Researcher: A histidine on a strand sits among the helices and loops of this site. The target is a PTS EIIA type-2 domain-containing protein from Eubacteriales, and the binder is a helical miniprotein of 75 residues.

Target sequence: MKHRESEQTQLRVSRLLNRDSVMLHAEMPSVQTALETLVELQESNGVITNGTAYYKAVCERERAGGTTAIGEGLAIPHACNAGVASLGLAALTLTRGLDWGAADGKLVDMIFMVAVPPDRQSDHLLILARLVNLLSDHRLTEKLRMADTREAFIRILNQTEAAIFA

Starting binder: SVNAFIEEMEADEDLPREFYGAVKMALENLQRMVAEAKTESPDGAVRLQTFLDALHSIFRELFEEFKAEVEEQRQ

Predicted complex (target, then binder):
Amino acid sequence: MKHRESEQTQLRVSRLLNRDSVMLHAEMPSVQTALETLVELQESNGVITNGTAYYKAVCERERAGGTTAIGEGLAIPHACNAGVASLGLAALTLTRGLDWGAADGKLVDMIFMVAVPPDRQSDHLLILARLVNLLSDHRLTEKLRMADTREAFIRILNQTEAAIFA
Amino acid sequence: SVNAFIEEMEADEDLPREFYGAVKMALENLQRMVAEAKTESPDGAVRLQTFLDALHSIFRELFEEFKAEVEEQRQ
């Protein structure tokens, strides 16, 4: 199925974020709490309509497919589930890293959660591919960790994405 | 291998070309960074290779899920 986007608005990772889906410099006691928090951010903005179902789905994906920690302190929890009403992205940075089981042994302190409705796997693929492409840039990830406002975090991501993909 | 995966994605007629392009760019950029790091920073090369392997695995999972979805829709 072809993804329907305005020809003036290409699918952009940074456009899925807004102030309500970003939380910076938080303290979390566990991976589970971090995941719950990310689900709650996207539930509060209407992206996720069934937080319990989505939380279960993302936890099952982590167990079944192995860790979504990709190294360098980054994790990209993701799931496609009927409890998701629209394509969404939430971001969380932590003052202290969590053990997400990363292969490089590093604690995770920056997390991007991708939520996808059922039947939109091509959008899932594209958003994750573009997100990962951005996150492979060490200078970008350093700037994102240092951002002091949600608006600055989003602006940094937007400016970098525009430069790479425009 | 990463190169074989990229070729497999290129050949898939149903896969969105934007996804193929974005994944190819990410994986090839990381391959280049690993190669550059091997002569100057062995620990850096190991870290970059670990990052590349993690991304390869996630992209493989997503590609397999996409193919399964396409097969379901044909039935």

How are the edits judged?

Modeller: Every structure and binding effect described here is computed, not measured. Each step is compared with the template, meaning the best design so far.

Researcher: What does E18H do, in the binder's second helix?

Modeller: E18 rests against target L126 and forms a salt bridge with R130. Predicted binding is essentially unchanged. The histidine turns to target Q8, packing against it and making a hydrogen bond that may offset the lost bridge. The starting design remains the template.

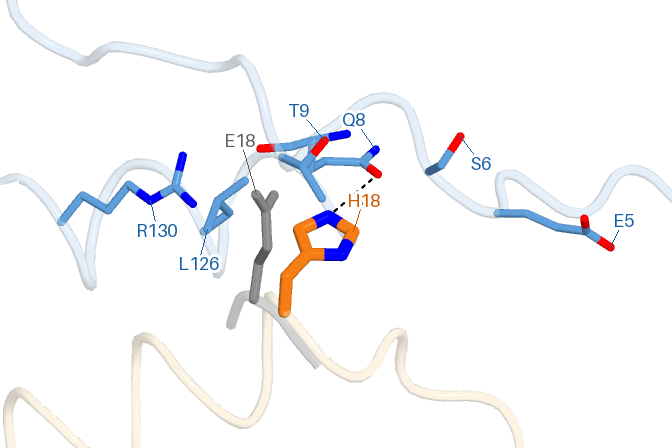
E18H near target Q8, L126 and R130, with the old side chain gray, the new one orange and target residues blue. The close-ups each come from a single predicted structure, whose polar contacts are dashed; the text goes by what most predictions agree on, which may be fewer bonds.

Researcher: And E61L+L62I, in the third helix?

Modeller: E61 pairs with target R61, while L62 nestles against target H124, L125 and L128. Together the edits are expected to reduce affinity. L61 meets target G65, and I62 keeps only L128. Either the missing salt bridge or the thinner packing could be responsible.

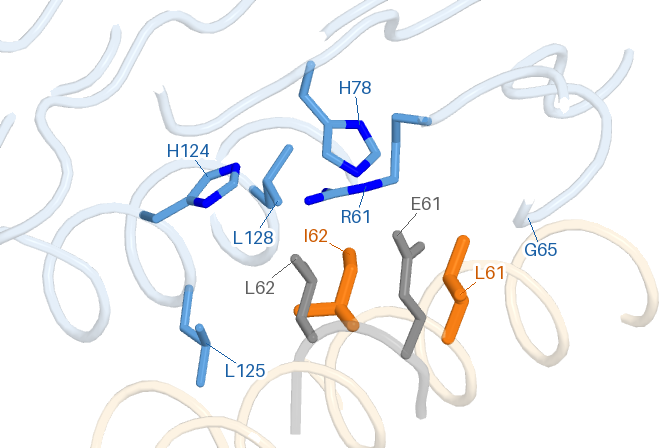
E61L+L62I with target R61, G65, H124, L125 and L128.

Researcher: What about E18I+L62Y?

Modeller: These replace the glutamate paired with target R130 and the leucine lying on H124, L125 and L128. Predicted binding is far weaker. The binder cannot be placed reliably on the target, so no new contacts explain the result or show which edit matters.

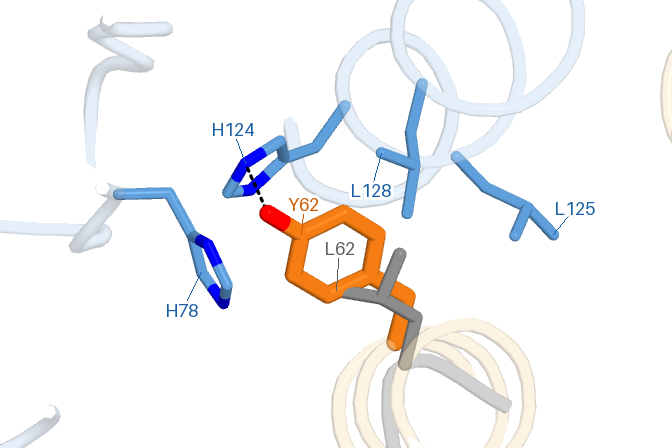
L62Y with target H78, H124, L125 and L128.

Researcher: How does L62F fare alone?

Modeller: It swaps that same leucine, against target H124, L125 and L128, for an aromatic ring, and scores about level with the template. F62 retains H124 and L125, but the binder shifts: its F51 gains target L135, while its E18 loses L126 and R130. The ring seems to be accommodated through a trade of contacts. The template stays.

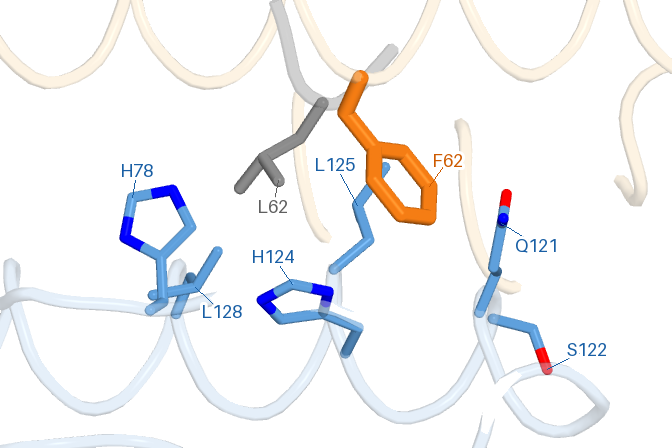
L62F with target H78, H124, L125 and L128.

Researcher: What happens with S57R+E61Q?

Modeller: In the third helix, S57 has no steady partner and E61 has its salt bridge to target R61. The pair is predicted to stabilize the complex and is carried forward. R57 hydrogen-bonds to the backbone of target G65 and T67, and Q61 both touches G65 and bonds to its backbone. Long hydrogen-bond donors plausibly suit this loop, where glycines leave the backbone accessible, though neither edit can be credited alone.

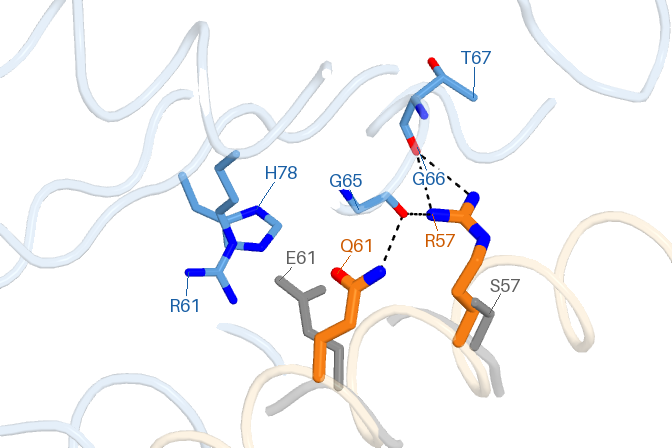
S57R+E61Q with target R61, G65, G66 and T67.

Researcher: On that template, what does E18N do?

Modeller: It removes the charge facing target R130, beside L126, and predicted binding is reduced. N18 only grazes target Q8, T9 and L126. Unlike histidine, it finds no hydrogen bond, so the lost attraction probably goes uncompensated.

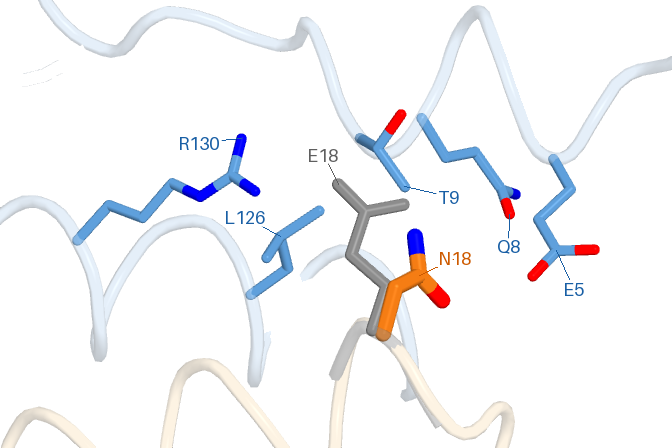
E18N with target Q8, T9, L126 and R130.

Researcher: And F59K, midway along the third helix?

Modeller: F59 lies on target L128, A129 and V132. The variant scores far below the template. K59 reaches only target L125, and binder L55 loses I70 while binder E18 loses its bridge to R130. The likely cost is putting a flexible, charged side chain where a ring covers nonpolar surface.

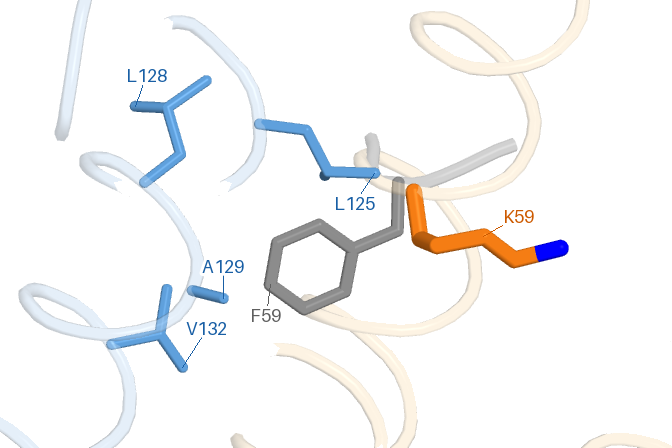
F59K with target L125, L128, A129 and V132.

Researcher: What about L55E, a turn away?

Modeller: L55 spans target I70 and V132. This edit is expected to reduce affinity sharply. E55 keeps only V132, and binder Q61 lets go of target G65. A carboxylate among these hydrophobic residues presumably sheds water without gaining a charged partner.

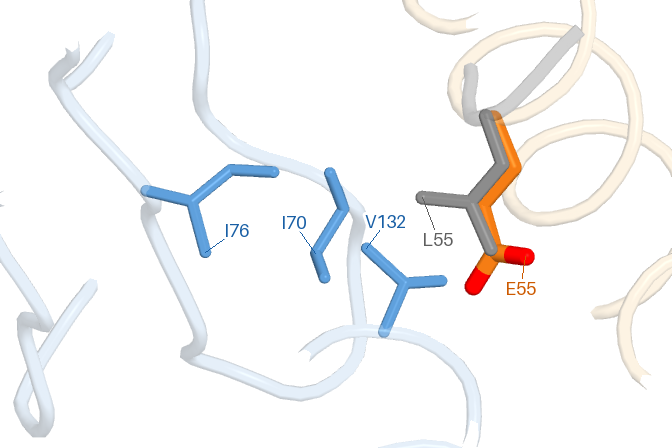
L55E with target I70, I76 and V132.

Researcher: How does F59W compare with the template?

Modeller: It enlarges the ring resting on target L128, A129 and V132. Predicted binding is much weaker. W59 still touches A129 and V132 but misses L128. That modest change hardly explains so large a drop, though it suggests that shape matters here as well as hydrophobicity.

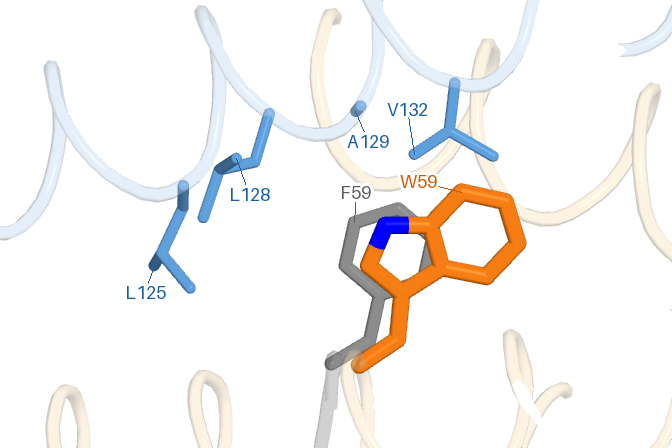
F59W with target L125, L128, A129 and V132.

Researcher: What does P16T do?

Modeller: P16, in the loop before the second helix, touches target S122. Replacing it is predicted to destabilize the complex. T16 makes no lasting contact, and binder F51 loses target L74. Proline may contribute both its own packing and a stiffer loop.

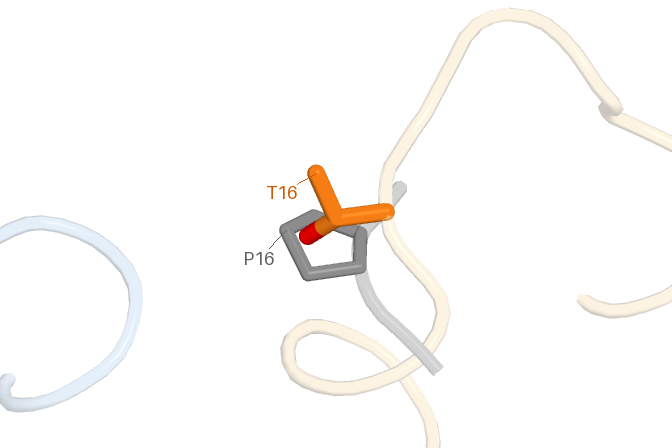
P16T, with the old binder laid onto the new pose and no target residue close enough to draw.

Researcher: And Q73K, near the binder's C-terminus?

Modeller: Q73 has no steady contact with the target. Predicted binding is improved, and K73 joins the template. The lysine only brushes target D119. Attraction to that aspartate could help at a distance, but the contacts alone offer little explanation.

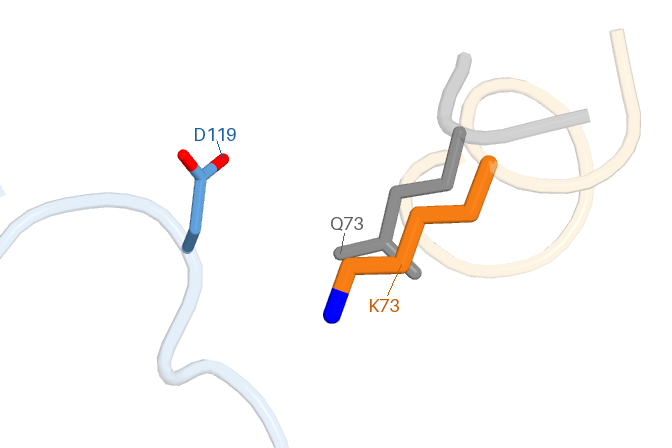
Q73K with target D119.

Researcher: What comes of F59Y+E69H?

Modeller: F59 covers target L128, A129 and V132, and E69 touches target Q121 and the like-charged D119. This step scores far below the template. Y59 packs against target L125, L128 and A129 and hydrogen-bonds to the backbone of L125 and A129, but leaves V132. H69 keeps only Q121, and the salt bridges to target R130 and E72 disappear. The other edits at 59 make tyrosine a suspect, although its effect is not isolated.

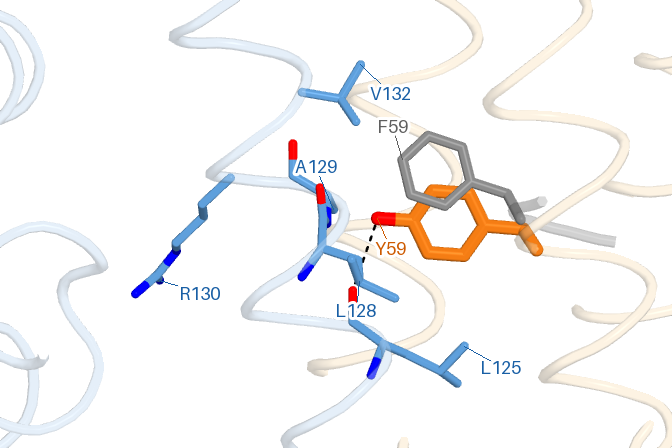
F59Y with target L125, L128, A129, R130 and V132.

Researcher: What about T50L, early in the third helix?

Modeller: T50 sits against target loop residues A103 and D104. The edit is expected to enhance affinity and is kept. L50 has the same partners, while binder F51 adds packing with target E72 and binder E69 bonds to the backbone of target Q121. The larger nonpolar side chain may cover the loop more fully.

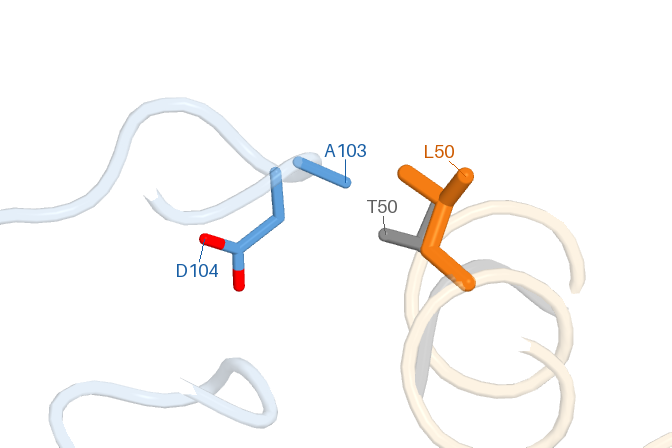
T50L with target A103 and D104.

Researcher: And F19V, in the second helix?

Modeller: In this template, F19 touches target S122 and L126. Predicted binding is stronger, so the valine is carried forward. V19 keeps S122 and exchanges L126 for L125. A compact hydrophobic group perhaps fits more easily against this target helix.

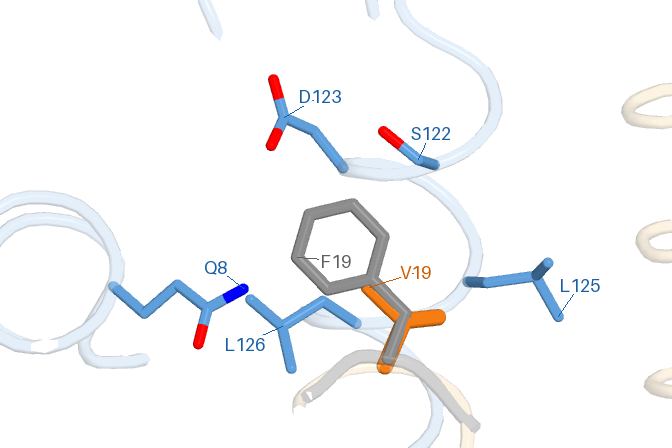
F19V with target S122, L125 and L126.

Researcher: What does N29L do, farther along that binder helix?

Modeller: N29 only skims target N133. Predicted binding is about the same, and the template keeps asparagine. L29 is just within reach of target N133 and S136, so it probably buries too little surface to matter.

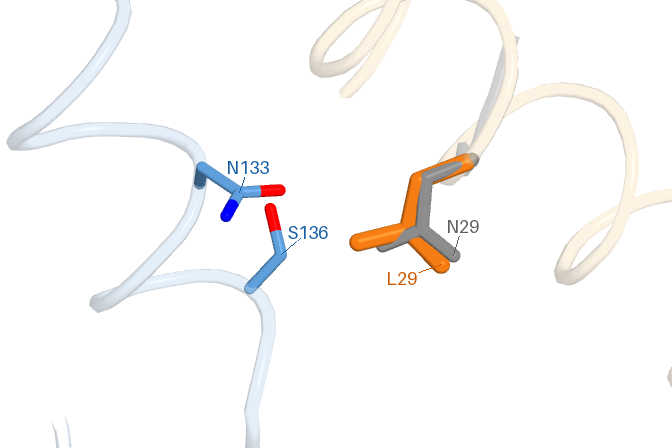
N29L with target N133 and S136.

Researcher: And E18D?

Modeller: Here E18 leans on target Q8 and pairs with R130. The variant scores roughly even with the template, which retains glutamate. D18 makes only a glancing contact with target L126 and no salt bridge. Its charge may still attract R130, which would fit the poorer prediction for neutral asparagine on an earlier template.

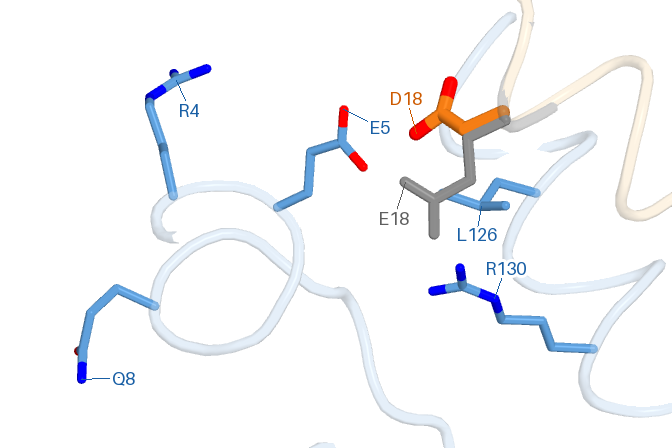
E18D with target Q8, L126 and R130.

Researcher: Which design is best overall?

Modeller: It carries F19V+T50L+S57R+E61Q+Q73K. Its predicted binding is far stronger than the starting design's, and its interface is modelled with confidence.

Final binder: SVNAFIEEMEADEDLPREVYGAVKMALENLQRMVAEAKTESPDGAVRLQLFLDALHRIFRQLFEEFKAEVEEKRQ

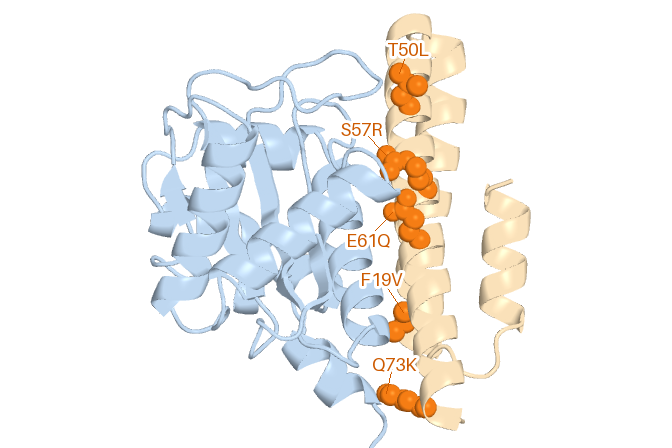
The final complex, with the target pale blue, the binder pale orange and side chains that differ from the start as orange spheres.

Researcher: So what does this target want from a binder?

Modeller: The predictions favor a hydrophobic core on the binder's third helix: L55 against target I70 and V132, F59 against L128, A129 and V132, and leucine or phenylalanine at 62 against H124 and L125. Binder F51, I58 and F66 extend that surface, with I58 meeting the target's strand histidine, H78, but no step tests them.

Around the core, they favor binder leucine at 50, valine over phenylalanine at 19, proline at 16, and lysine at 73 near target D119. Binder R57 and Q61 are favored as a pair, offering hydrogen bonds to the backbone of target G65 and T67. At binder position 18, an acid or histidine fares better than asparagine, while 29 seems indifferent between asparagine and leucine.

Above all, the predictions argue against charge at binder positions 55 and 59 and against a larger ring at 59. They also disfavor the tested pairs containing isoleucine or tyrosine at 62.